The binder covers a patch on lipoprotein spr from Bacteroidales made up of a helix near the N-terminus, several largely hydrophobic strands, and loops carrying charged side chains.

Target sequence: MFGLVYRIYRKAYRTQVSRSSEQLKAQSRKVSKSNLQEGDLVFFSNHRSSKRVGHVGIYLKDRKFIHASTGRGVIISSLDEPYYRKHWICGGRVR

Starting nanobody (VHH): QVQLQESGGGLVQPGGSLRLSCAASGRIPDDDTMSWFRQAPGKEREFVAVAARIRDFEFYADSVQGRFTVSRDDAKNTVYLQMNSLKPEDTAVYYCAIQKWVDRSRSKWYWGQGTQVTVSA

Structure prediction before any mutation:
Amino acid sequence: MFGLVYRIYRKAYRTQVSRSSEQLKAQSRKVSKSNLQEGDLVFFSNHRSSKRVGHVGIYLKDRKFIHASTGRGVIISSLDEPYYRKHWICGGRVR
Amino acid sequence: QVQLQESGGGLVQPGGSLRLSCAASGRIPDDDTMSWFRQAPGKEREFVAVAARIRDFEFYADSVQGRFTVSRDDAKNTVYLQMNSLKPEDTAVYYCAIQKWVDRSRSKWYWGQGTQVTVSA
Repeated sequence: MFGLVYRIYRKAYRTQVSRSSEQLKAQSRKVSKSNLQEGDLVFFSNHRSSKRVGHVGIYLKDRKFIHASTGRGVIISSLDEPYYRKHWICGGRVR
Repeated sequence: QVQLQESGGGLVQPGGSLRLSCAASGRIPDDDTMSWFRQAPGKEREFVAVAARIRDFEFYADSVQGRFTVSRDDAKNTVYLQMNSLKPEDTAVYYCAIQKWVDRSRSKWYWGQGTQVTVSA
């Protein structure tokens, strides 16, 4: 993780947030998938049954989010993709 | 099907500049992205930069941050990569790619043929 969430929040939203995904989750208010708004965090696990955060992204619109992938750099992905559907933990809103 | 055509590669000295272009054959919807990748001999293809139409976000690999600039001309369906302060380690074939959404849960990647960039003294 290249600190994508930190850089976007600093630049686009002028807000300083933690670079740690676990601390980001702890600092945010839980948001359901249906209530996501632009700028909300989206949290995913590395393992299907785990609730430990392995990935974090920033929600954009239309069930799409931007994040740093391992193999393709910074990309847009969809909450409806099988992987992200299976690995979903929760959304989070930074005040 | 989308066809992508890169141009602008060439031989340049260290510290020099090049501007790459990638023209797409059709209109690119807002939720599709255009990206630049590169592949040096004997290495895996790696991400360089992305131009996302949603909120006009632009992102770069750490190795090129501050030296490369991606931009778009939507009227021409073209994305550009301005490469400044070039280094020998930037030598690679540069590929344009587009991620197109075929439905809410699936996307496909389309790739250009690549354009060679060589940075040599």

Numbering is sequential along each chain, not by an antibody scheme. At the start, CDR2 lies against target L4, E38, L60 and V74, CDR3 follows target I75 to E81, and CDR1 reaches target K64 and I76. Framework residues F37 and F47 meet target R72.

Every structure and effect described here is computed, not measured. Each mutant is made from, and compared with, the working design, meaning the best so far. Its swaps carry forward only if it improves on that design. Residues belong to the binder unless marked as the target's.

## Mutant 1

The Q99H/R104P mutant is predicted to bind less tightly than the working design. Q99 normally hydrogen-bonds to the backbone of target I76, while R104 makes a backbone hydrogen bond to target S78 and a salt bridge with target D80. The mutant has no reliable pose, but proline may distort this stretch of CDR3.

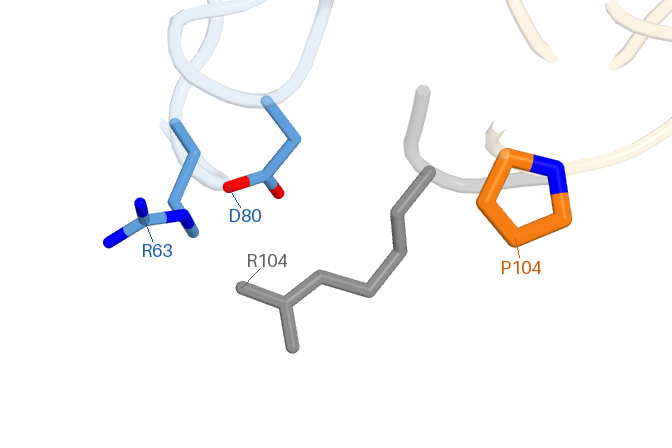
R104P laid onto the earlier design's pose near target R63 and D80, with the old side chain gray, the new one orange and target residues blue. Only one of the repeated predictions is pictured each time, with dashes for its possible hydrogen bonds; the text counts only contacts that most of the models share.

## Mutant 2

For F59V/R104K, the computed binding is about unchanged. Valine still reaches target L4 and V74. Lysine keeps the backbone bond to target S78 but loses the salt bridge with target D80, which suggests that this charge pair is dispensable.

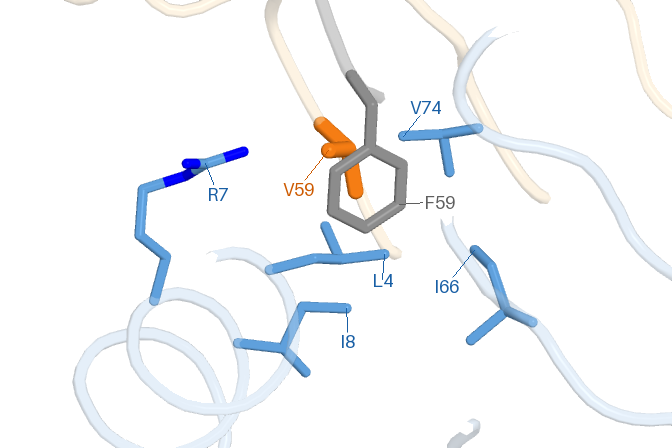
F59V beside target L4, R7 and V74.

## Mutant 3

The predicted consequence of T33L/I54V is roughly preserved binding. L33 adds target I75 to the existing contact with target I76. The shorter V54 leaves target K61 and only grazes target L60 and E38. These changes may cancel, or both may be minor.

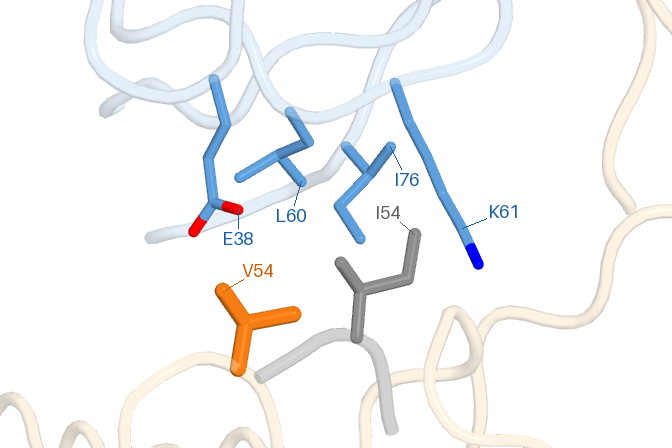
I54V near target E38, L60 and K61.

## Mutant 4

Taken as a whole, W101R/R104N/S105N is expected to bind less tightly. W101 normally rests against target K64, S77, S78 and E81, and R104 and S105 both touch target D80. No trustworthy pose emerges. Replacing a broad ring with a positive charge beside target K64 is one plausible cause.

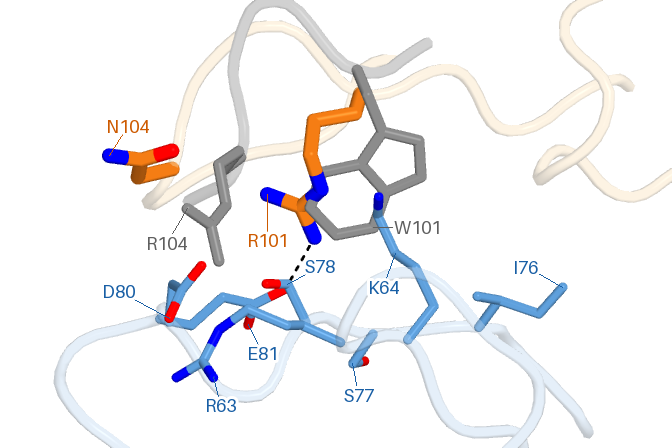
W101R and R104N near target K64, S78, D80 and E81.

## Mutant 5

Incorporating D31E/I54L/S105R is not predicted to alter affinity much. E31 still touches target K64 but loses the salt bridge, and L54 keeps target L60 while letting go of target K61. R105 contacts target D80 as serine did, without forming a charge pair.

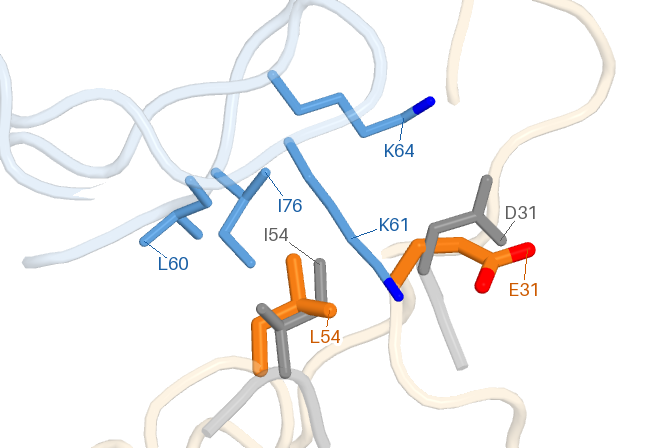
I54L and D31E near target L60, K61 and K64.

## Mutant 6

With I54F/F59W, modelled affinity improves, and the mutant becomes the working design. F54 trades target K61 for target I8, E38 and I66 while keeping target L60. W59 adds target G3 and R7 to its contacts with target L4 and V74. The larger rings probably cover the hydrophobic surface between helix and strands more fully, outweighing a lost salt bridge from D62 to target R7.

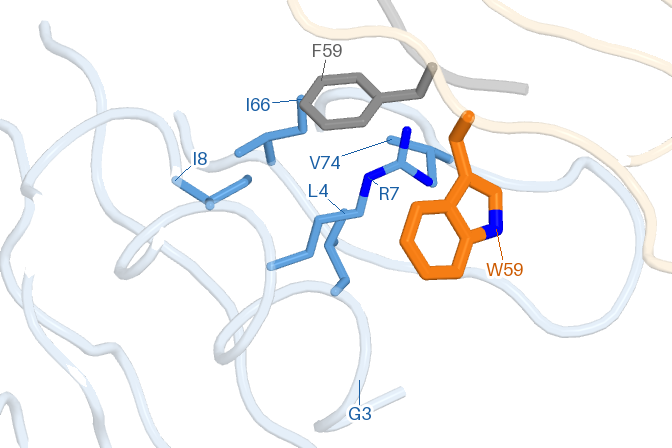
F59W among target G3, L4, R7 and V74.

## Mutant 7

The D31E/R55K mutant should, by prediction, bind about as well as the working design. Both swaps conserve charge. K55 repeats arginine's contacts with target A12 and Y13 and its salt bridge with target E38. E31 now pairs with target K61 as well as K64, but approaches the like charge of target D62.

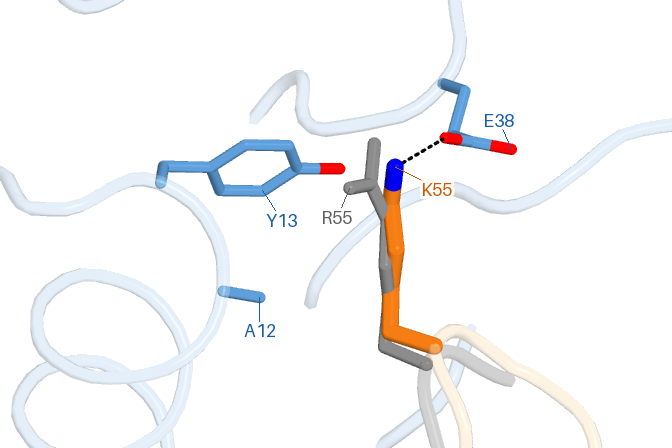
R55K beside target A12, Y13 and E38.

## Mutant 8

Computed binding for F54G/S105G/W109R is far weaker, with no dependable pose. Glycines remove the ring that lay on target I8, L60 and I66 and the serine that touched target D80. Arginine replaces a tryptophan that lay against target I75 and R72. Lost packing, looser loops and repulsion from target R72 could all contribute.

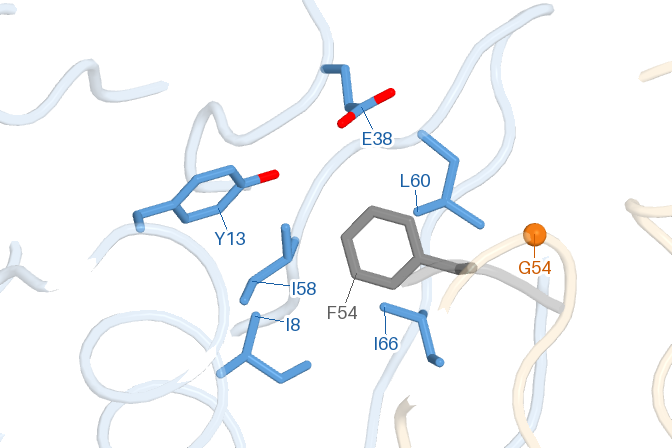
F54G laid onto the earlier design's pose near target I8, L60 and I66.

## Mutant 9

The expected consequence of R55W/W101F is stronger binding, and both swaps carry forward. W55 gives up the salt bridge with target E38 but packs against target I8, I58 and L60, while F54 withdraws from target I8 and I66. D56 gains a backbone hydrogen bond to target K11. The smaller F101 keeps target K64, I76 and S77 and drops target S78 and E81. Hydrophobic burial at 55 is the likelier source of the gain, though neither swap is tested alone.

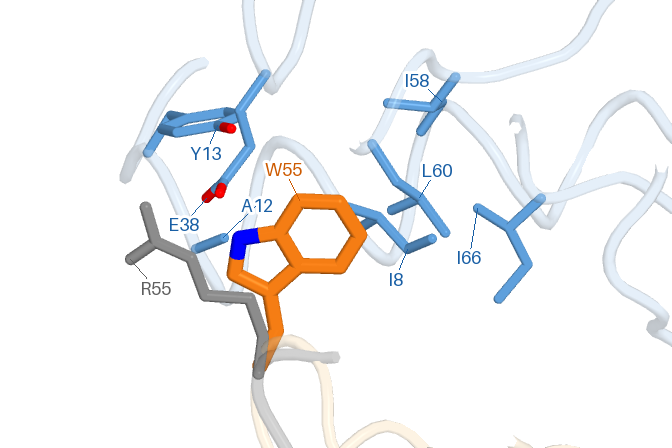
R55W among target I8, A12, E38, I58 and L60.

## Mutant 10

Taken together, F54E/D56T/F101Y is predicted to bind less tightly. E54 leaves target L60 for a salt bridge with target K61, and Y101 hydrogen-bonds to target S78 and E81. However, T56 loses the bond to target K11, the pose shifts, and W55 comes off target I8 and A12. The new polar bonds apparently cannot make up for those losses.

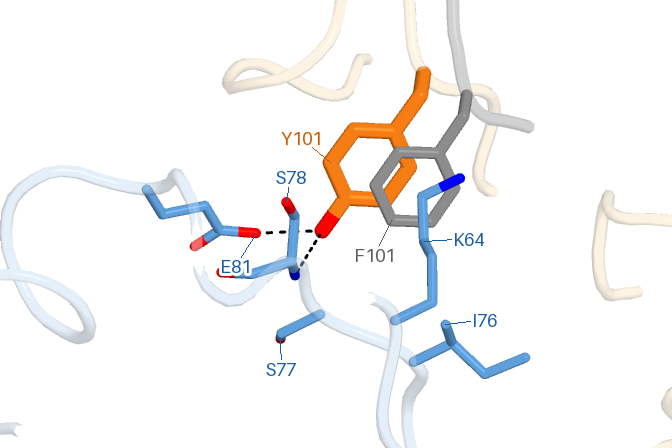
F101Y near target K64, S78 and E81.

## Mutant 11

Incorporating D32A/A52L/F54V is predicted to boost affinity, making this the working design. L52 reaches target I66 and I76, where alanine had no steady contact. V54 still covers target L60, and W55 gains target I66, so a ring at 54 seems unnecessary here. A32, like the aspartate before it, only brushes target I76. Better filling of the hydrophobic strand surface is the likely benefit.

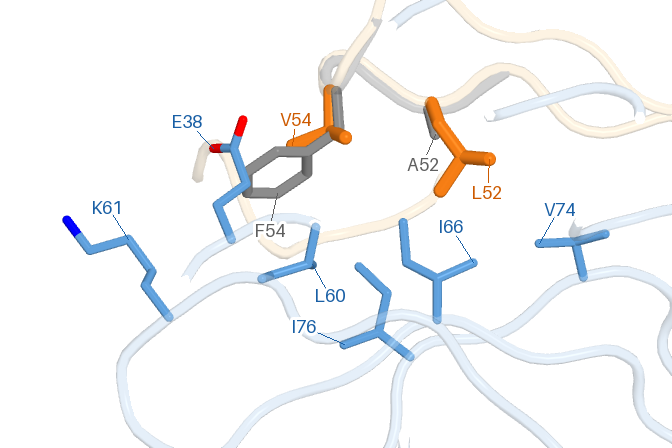
F54V and A52L near target L60, I66 and I76.

## Mutant 12

With V50E/D56P, modelled affinity falls steeply. E50 still touches target V74 and hydrogen-bonds to its backbone, but burying a carboxylate at this greasy spot is probably costly. P56 loses the backbone bond to target K11, and neighboring F57 slips off target L4.

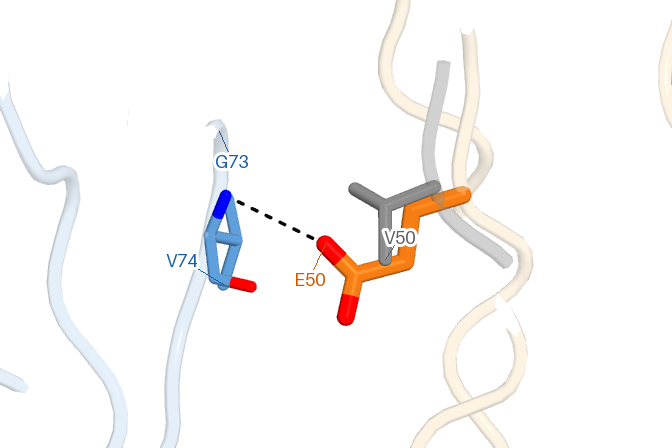
V50E beside target G73 and V74.

## Mutant 13

The D31S/V54P mutant is expected to bind less tightly than the working design. S31 loses both the packing and the salt bridge with target K64. P54 keeps target L60, so any cost from proline is not evident in the contacts and may lie in the loop's shape.

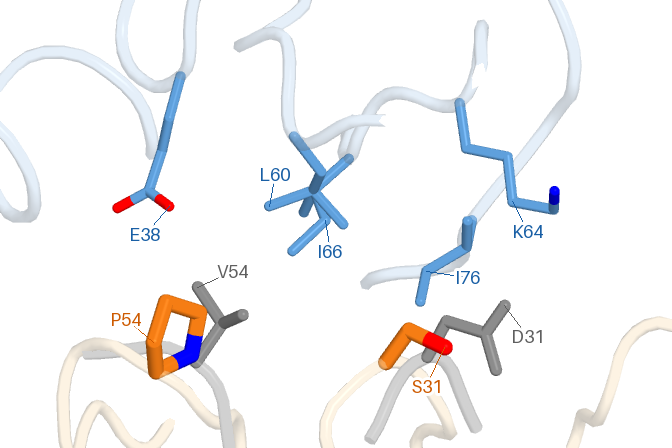
D31S and V54P near target L60, K64 and I76.

## Mutant 14

For T33Y/F57G/W59L, the computed binding is much weaker. G57 abandons the contacts with target L4, R7 and I8, and L59 loses target G3. Y33 touches only target I76, as threonine did, while F47 and W109 both leave target R72. Stripping side-chain bulk from the helix face probably does much of the damage.

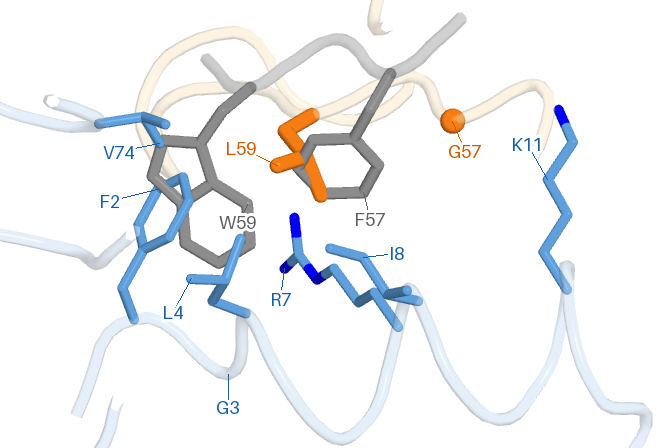
W59L and F57G along target G3, L4, R7 and I8.

## Mutant 15

The predicted consequence of W59F/Q99W/R104N is weakened binding. F59 exchanges target G3 for target M1. W99 adds target R72 and I75, and both it and N104 keep the earlier bonds to the target strand. F47 loses target R72 and W55 loses target E38, but the contacts offer no clear explanation.

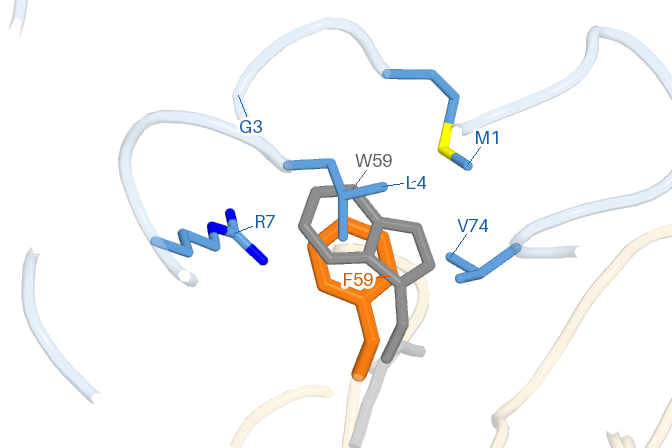
W59F near target M1, G3, L4 and V74.

## Mutant 16

As a set, D31Y/T33D/F57L is expected to bind more tightly, and it is kept. Y31 trades the salt bridge with target K64 for packing on both target K64 and I76, while D30 pairs with target K61. L57 keeps target R7 and I8 and shifts from target L4 to K11. F47 gains a backbone hydrogen bond with target G71. D33 has no steady contact and W109 leaves target R72 and I75, evidently at an affordable cost.

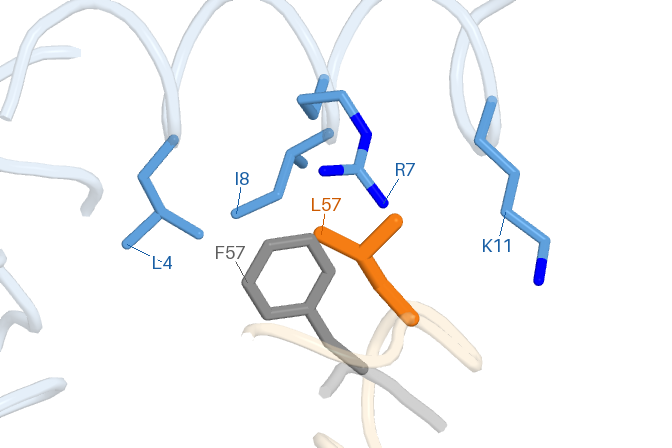
F57L beside target L4, R7, I8 and K11.

## What the target wants

Mutant 16 is the best design overall, with a confidently modelled interface and far stronger predicted binding than the start.

Final sequence: QVQLQESGGGLVQPGGSLRLSCAASGRIPDYADMSWFRQAPGKEREFVAVALRVWDLEWYADSVQGRFTVSRDDAKNTVYLQMNSLKPEDTAVYYCAIQKFVDRSRSKWYWGQGTQVTVSA

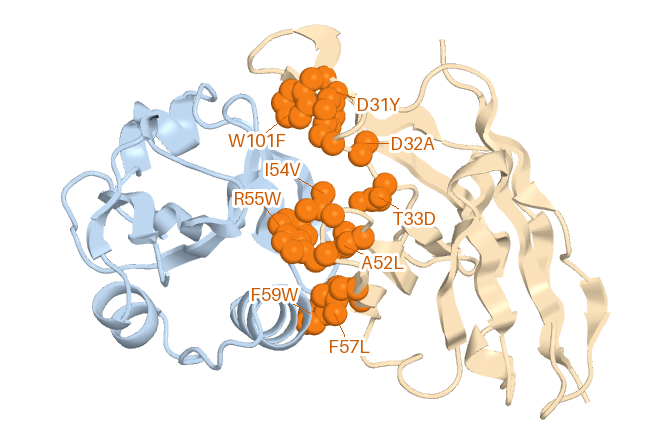
The final complex, with the target pale blue, the binder pale orange and side chains that differ from the start as orange spheres.

The predictions favor a hydrophobic CDR2 spanning the helix and strands. That means tryptophan at 55 against target I8, I58, L60 and I66, and tryptophan at 59 against target G3, L4, R7 and V74. Aliphatic side chains suit 50, 52 and 54, and leucine or phenylalanine suits 57. D56 holds target K11, and F47 lies against target G71 to G73.

Along the strand from target I76 to S78, the predictions favor an aromatic ring at 101, with Q99 and position 104 supplying hydrogen bonds. Y31 covers target K64 and I76. Several salt bridges at the rim appear expendable.

The things to avoid are acidic side chains at 50 or 54, glycine at 54 or 57, proline at 54, 56 or 104, and arginine at 101 or 109. Each appears only alongside other swaps, so these warnings are inferences from combinations predicted to bind more weakly.